Tuning a minibinder against a Fic family protein

The target is a Fic family protein from Bacillaceae, possibly a single domain of it. The site is a largely hydrophobic stretch of helices and adjoining loops, bordered by polar and charged side chains.

Target sequence: MQEQINQLFEWYERNKDSLHPIALASHFHFRLVYIHPFADGNGRTARLVMNLILMQHGYPPAIIKAAPEHRLRYYGTLEKASIEGDIEPFVTLVADCVEESLQQYLQGLGIDKQGDDE

The binder has 72 residues and starts out meeting the site with its first two helices and the loop between them.

Starting binder: SAAEKIANLIKEIVAEGLPPQNISPAIEMLEDYIEHLEEERKTSTSPEDKDILREAAAEAHSVLLRTKAALQ

Predicted starting complex, target first:
């Protein structure tokens, strides 16, 4: 377990300047949950760190909605990554969540943001 | 430990600076995270887990204070 954690953080340091931030954050999230280093709170910790990585790079946070459909996709994509080694559906889910957050941010600003030309 | 490495990473990300538009969302997320850690600590029956959760909450609170300072 400690060796897997060391390898995760070594991987992060090697890739943090070369991977796209969404891919970087998604991979970190998946590997942390897969390693499962804590008795509880692994998902919450993974989501916090994932979102800090995203936000550090200028993205809004990826919010996993509570509705059953969204939760099923969240767990299903992580399960697929664990069982089949295919993380791309989870990366796509994170990207979709980021896009949704961007759209909500734009709506909060009043669509085009500034009803005038600015 | 895993807890220590996570705490250090969170501290590093905040120390490097968050874009201004993400400071308030980060504060909200850290506050929610701290609240969850405190709730888990209260309901845990394991002395070891209680200590881990207490330390994680203290570290997250330190990061929260630094993030709030960045609002200036």
């Amino acid at each position: 377990m400690q060796e897997q954690i060391n390898q995760l953080f070594e991987w992060y340091e090697r890739n943090k300047d070369s991977l796209h931030p969404i891919a970087l954050a998604s991979h970190f999230h998946f590997r942390l949950v897969y390693i499962h280093p804590f008795a509880d709170g692994n998902g919450r910790t993974a989501r916090l760190v994932m979102n800090l990585i995203l936000m550090q790079h200028g993205y809004p946070p990826a919010i996993i909605k509570a509705a059953p459909e969204h939760r099923l996709r969240y767990y299903g994509t992580l399960e697929k990554a664990s069982i089949e080694g295919d993380i791309e559906p989870f990366v796509t889910l994170v990207a979709d969540c980021v896009e949704e957050s961007l759209q909500q941010y734009l709506q909060g600003l009043g669509i085009d943001k500034q009803g005038d030309d600015e | 430990s895993a807890a220590e490495k996570i705490a250090n990473l969170i501290k590093e990300i905040v120390a490097e600076g968050l874009p201004p538009q993400n400071i308030s969302p980060a504060i909200e997320m850290l506050e929610d995270y701290i609240e969850h850690l405190e709730e888990e600590r209260k309901t845990s029956t394991s002395p070891e887990d209680k200590d881990i959760l207490r330390e994680a909450a203290a570290e997250a609170h330190s990061v929260l204070l630094r993030t709030k300072a960045a609002l200036q």

Every structure and outcome here is a computed prediction, untested by experiment. Each mutant is made from, and compared with, the best design so far.

Q: Binder Ala26, in helix 2, grazes target Leu52 and Met55. What does A26S do?

A: The mutant ranks far worse. Serine makes the same faint contacts, while helix 1 loses some packing. A hydroxyl is probably costly beside these nonpolar side chains.

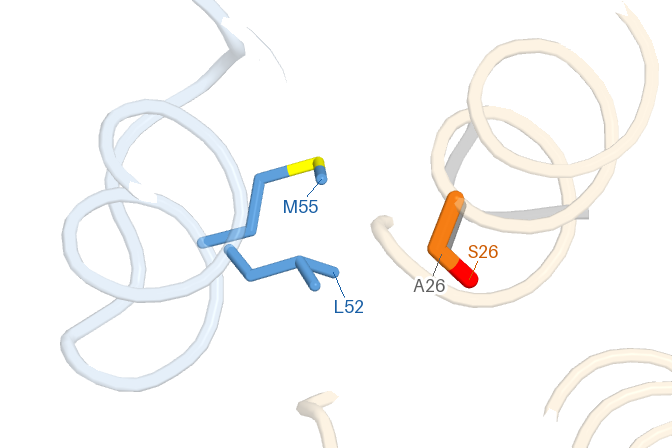
A26S beside target Leu52 and Met55, with the old side chain gray, the new one orange and target residues blue. Each close-up shows one of several predicted models, with close polar atoms joined by dashes; the text follows the consensus of the predictions, so the two can differ.

Q: Binder Ile10, in helix 1, rests on target Leu52, while Tyr33, in helix 2, touches target Leu48 and hydrogen-bonds to Thr45. How does I10V+Y33N fare?

A: The modelled interaction gets much weaker. Val10 still reaches target Leu52, but Asn33 keeps only Leu48. Shrinking both side chains may thin the hydrophobic packing, though neither change can be singled out.

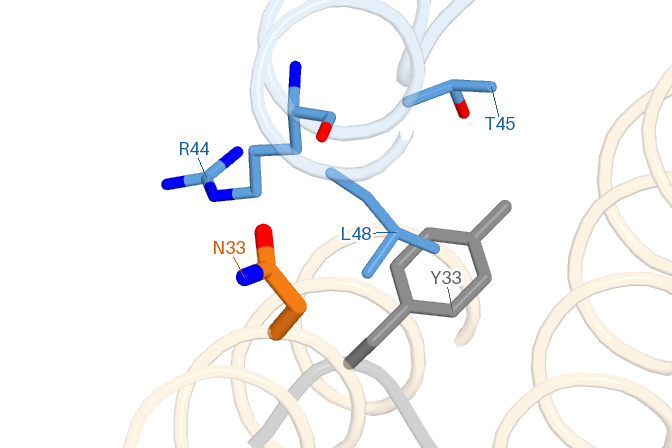
Y33N with target Arg44, Thr45 and Leu48.

Q: In binder helix 2, Asn22 hydrogen-bonds to the backbone of target Met55 and Tyr59, and Pro25 brushes Met55. What about N22H+P25I?

A: The pair is predicted to be strongly deleterious. His22 keeps the bond to target Tyr59 and reaches Pro60, but loses the bond to Met55, while Ile25 adds little contact. The missing bond may contribute.

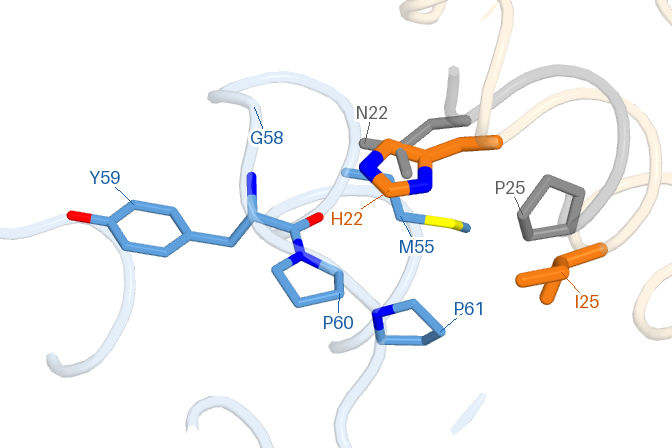
N22H+P25I near target Met55, Tyr59, Pro60 and Pro61.

Q: Binder Ile10 touches target Leu52, and Met29, in helix 2, lies among target Leu48, Asn51, Met55 and Pro61. What follows from I10T+M29D?

A: By the model, this mutant is far less likely to bind. Thr10 retains its contact, but Asp29 hardly reaches its neighbors. Both changes put polar groups on a greasy surface, where shedding water is probably expensive.

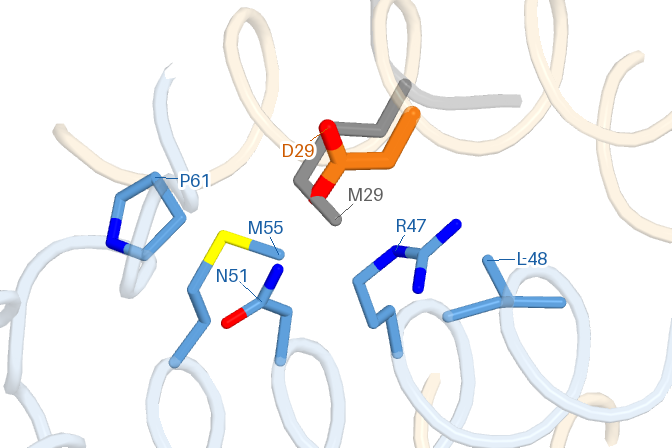
M29D among target Leu48, Asn51, Met55 and Pro61.

Q: How does A26I do, enlarging the binder alanine that skims target Leu52 and Met55?

A: It ranks far worse. Isoleucine presses against both and against target Asn51, but binder Ile6 and Pro19 lose contacts. The extra bulk may disturb how the helices sit.

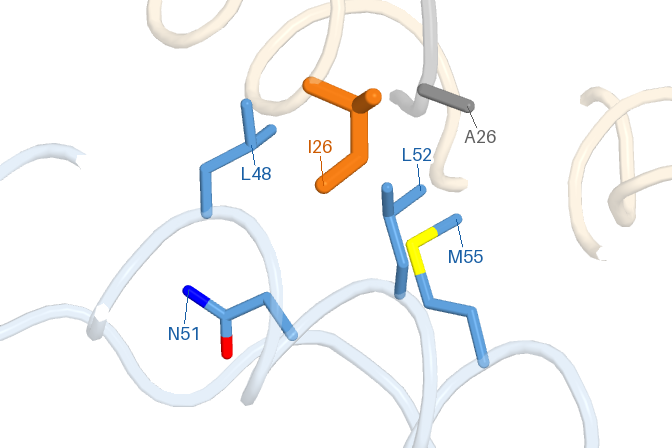
A26I with target Asn51, Leu52 and Met55.

Q: Binder Ile13, in helix 1, nestles against target Leu52, Ile53 and Gln56. What happens with I13K?

A: The change is computed to be highly unfavorable. The binder can no longer be placed reliably, plausibly because a charge now occupies a hydrophobic anchor point.

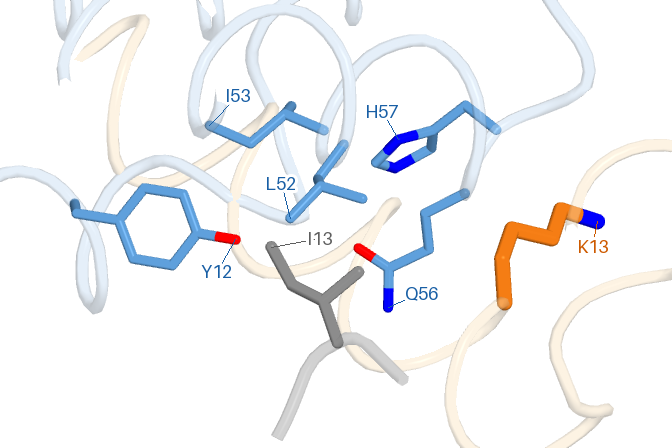
I13K overlaid on the earlier pose, near target Leu52, Ile53 and Gln56.

Q: Binder Glu40, in helix 2, sits close to target Asp40. What does E40I do?

A: The modelled interaction gets stronger. Isoleucine rests against target Asp40, likely replacing repulsion between negative charges with simple packing. E40I is carried forward.

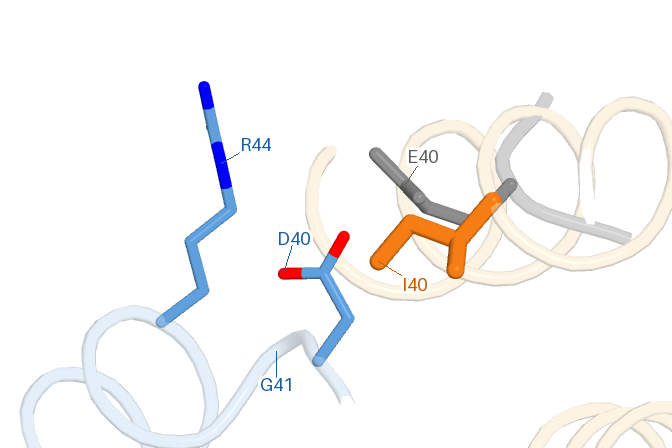
E40I beside target Asp40, Gly41 and Arg44.

Q: Binder Asn22 bonds to the target backbone at Met55 and Tyr59. How does N22Y fare?

A: It ranks worse. Tyrosine spreads over target Met55, Gly58, Tyr59, Pro60 and Tyr105, and bonds to the Gly58 backbone instead. The wider contact apparently cannot replace asparagine's original hydrogen bonds.

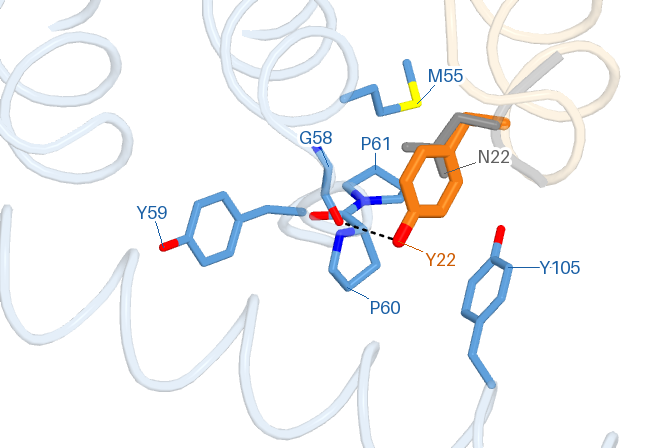
N22Y with target Met55, Gly58, Tyr59, Pro60 and Tyr105.

Q: Binder Glu12, in helix 1, lies near target Glu13, and His36, in helix 2, touches and hydrogen-bonds to target Arg44. What about E12R+H36F?

A: The pair is predicted to be beneficial, and both changes are kept. Arg12 forms a salt bridge with target Glu13, and Phe36 lies against target Gly41 and Arg44. Turning repulsion into attraction is a plausible reason, although either change could contribute.

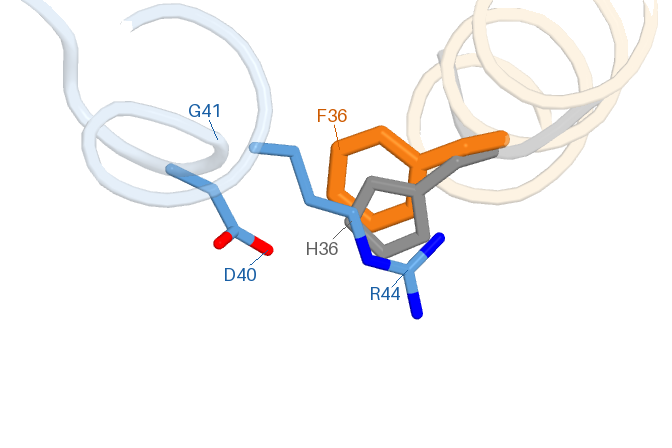
H36F near target Asp40, Gly41 and Arg44.

Q: Binder Pro19, in the loop after helix 1, leans on target Gln56. What is the effect of P19D?

A: The modelled interaction becomes much weaker. Aspartate finds no lasting partner, and the binder adopts a different pose. Proline's rigidity may help hold the loop in shape.

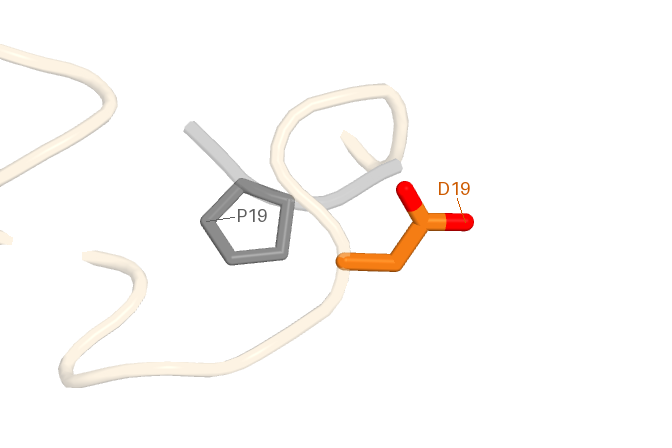
P19D, with the old binder overlaid on the mutant's pose.

Q: Binder Asn22 bonds to the backbone of target Met55 and Tyr59, and Leu30, also in helix 2, touches target Leu48. How does N22D+L30A do?

A: It ranks far worse, and no reliable pose emerges. Aspartate lacks asparagine's side-chain hydrogen bond donor and alanine offers less hydrophobic surface, so either could be responsible.

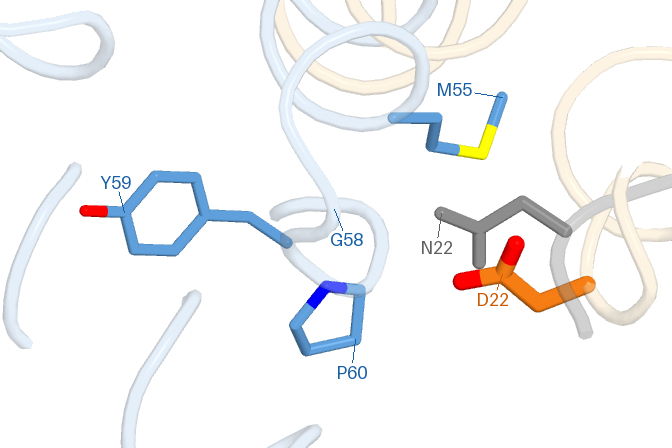
N22D overlaid on the earlier pose, near target Met55 and Tyr59.

Q: Binder Ala2, at the start of helix 1, fits against target Ile5, Pro37 and Phe38. What does A2L do?

A: The model makes this mutant much less likely to bind. Leucine touches the same residues, but binder Ala3 loses target Phe38 and binder Ile6 loses target Leu32. The larger side chain may wedge the helix end away.

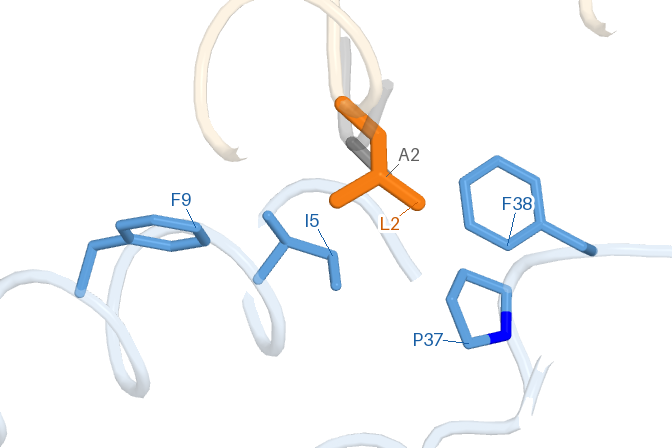
A2L among target Ile5, Pro37 and Phe38.

Q: And A2G, which removes the methyl group facing target Ile5, Pro37 and Phe38?

A: It is predicted to be neutral, and alanine stays. Glycine only skims target Gln2, Ile5 and Phe38, suggesting that smallness matters more here than contact.

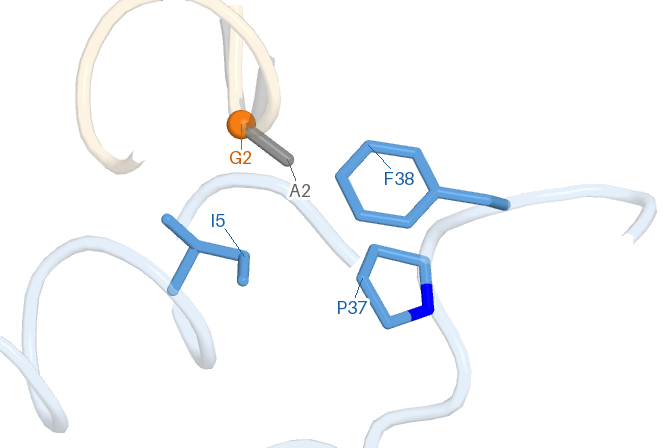
A2G with target Ile5, Pro37 and Phe38.

Q: Binder Lys50, in helix 3, has no consistent contact with the target. What happens with K50F?

A: The change is computed to be favorable and joins the best design so far. Phe50 lies against target Asp40, while binder Asp49 and Leu53 now reach target Phe38. The ring seems to draw helix 3 into the interface.

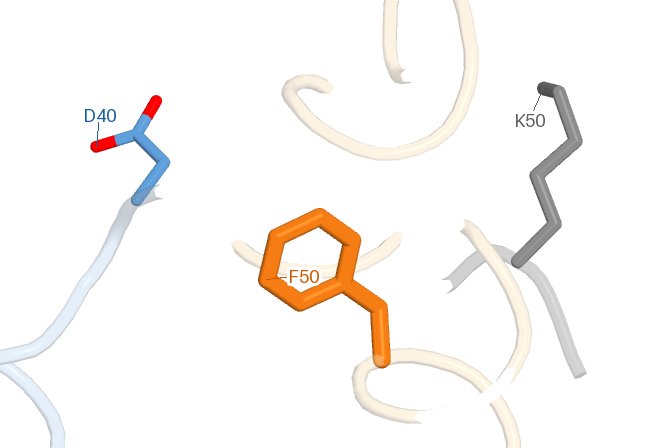
K50F near target Asp40, with the old binder overlaid on the mutant's pose.

Q: Binder Tyr33 now touches target Arg44, Thr45 and Leu48, with a hydrogen bond to Thr45. How does Y33T fare?

A: It ranks about the same and is not kept. Threonine retains only target Leu48, with packing shifts elsewhere, so the ring and its bond look dispensable. The earlier I10V+Y33N result may therefore reflect asparagine itself or the change at position 10.

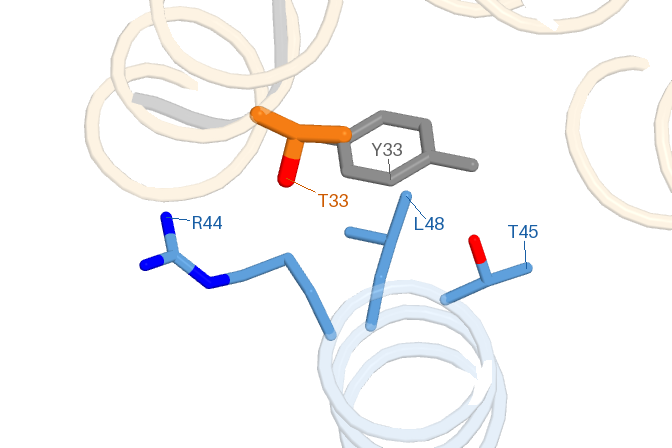
Y33T beside target Arg44, Thr45 and Leu48.

Q: Binder Arg12 pairs with target Glu13, and Leu53, in helix 3, rests on target Phe38. What about R12H+L53Y?

A: The modelled interaction gets weaker. The salt bridge disappears, Tyr53 only grazes target Phe38, and binder Asp49 loses that ring. Both the charge pairing and the helix 3 packing may matter.

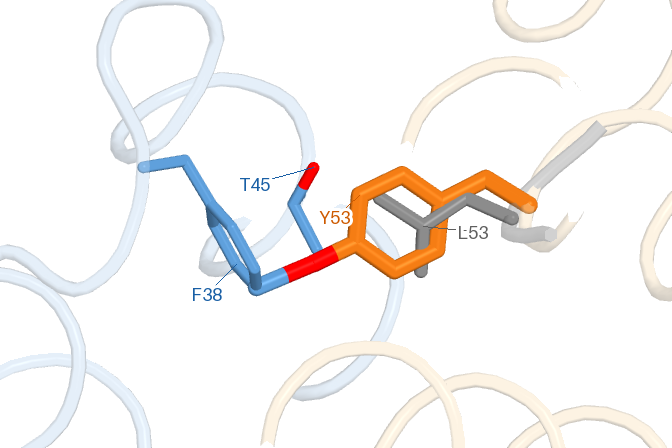
L53Y with target Phe38 and Thr45.

Q: Binder Lys5, in helix 1, lies along target Ile5 and Phe9. What does K5Q do?

A: The ranking is essentially unchanged, so lysine stays. Glutamine keeps those contacts and adds a hydrogen bond to target Gln2, which may gain little over bonding to water.

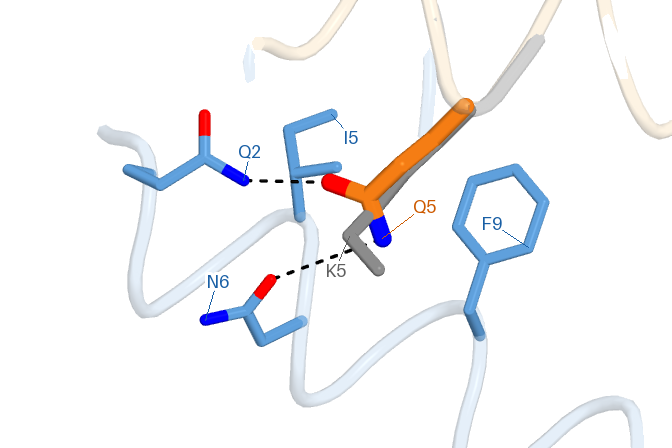
K5Q near target Gln2, Ile5 and Phe9.

Q: Binder Phe36 covers target Gly41 and Arg44. What follows from F36M?

A: This change is predicted to be neutral and is not adopted. Methionine covers the same residues, so an aromatic ring seems unnecessary.

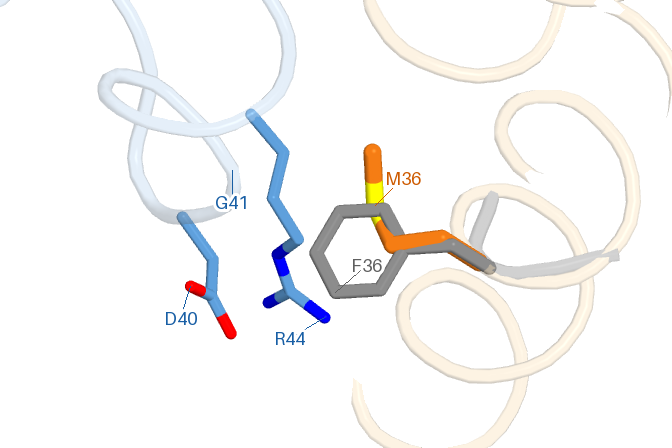
F36M beside target Gly41 and Arg44.

The best design overall is E12R+H36F+E40I+K50F, which ranks far better than the start and has a confidently predicted interface.

Final binder: SAAEKIANLIKRIVAEGLPPQNISPAIEMLEDYIEFLEEIRKTSTSPEDFDILREAAAEAHSVLLRTKAALQ

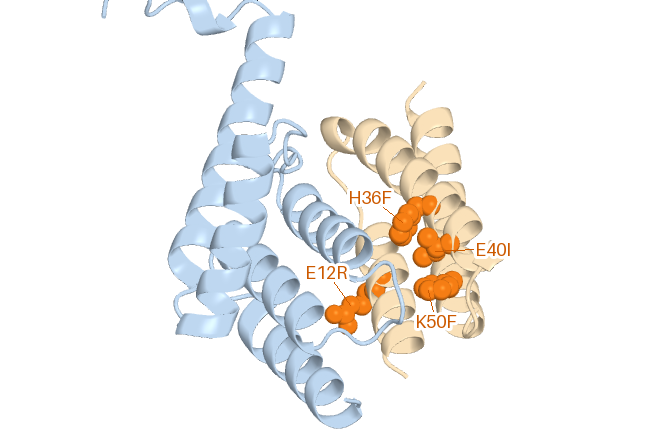
The final complex, with the target pale blue, the binder pale orange and the changed side chains as orange spheres.

What does this target want? The predictions favor a hydrophobic center, with binder Ile6, Leu9, Ile10, Ile13, Met29 and Leu30 covering the surface around target Phe9, Phe28, Leu48 and Leu52. At one end, they favor binder Pro19 in the loop and Asn22 bonding to the target backbone. Around the acidic edges, they favor a positive residue at binder position 12 facing target Glu13, and nonpolar residues at 40 and 50 facing target Asp40. Binder positions 5, 33 and 36 allow some latitude.

The predictions disfavor charge in the hydrophobic center, bulk at binder position 2, and either bulk or polarity at 26. At those two positions, a small alanine suits the modelled interface better than a larger hydrophobic side chain.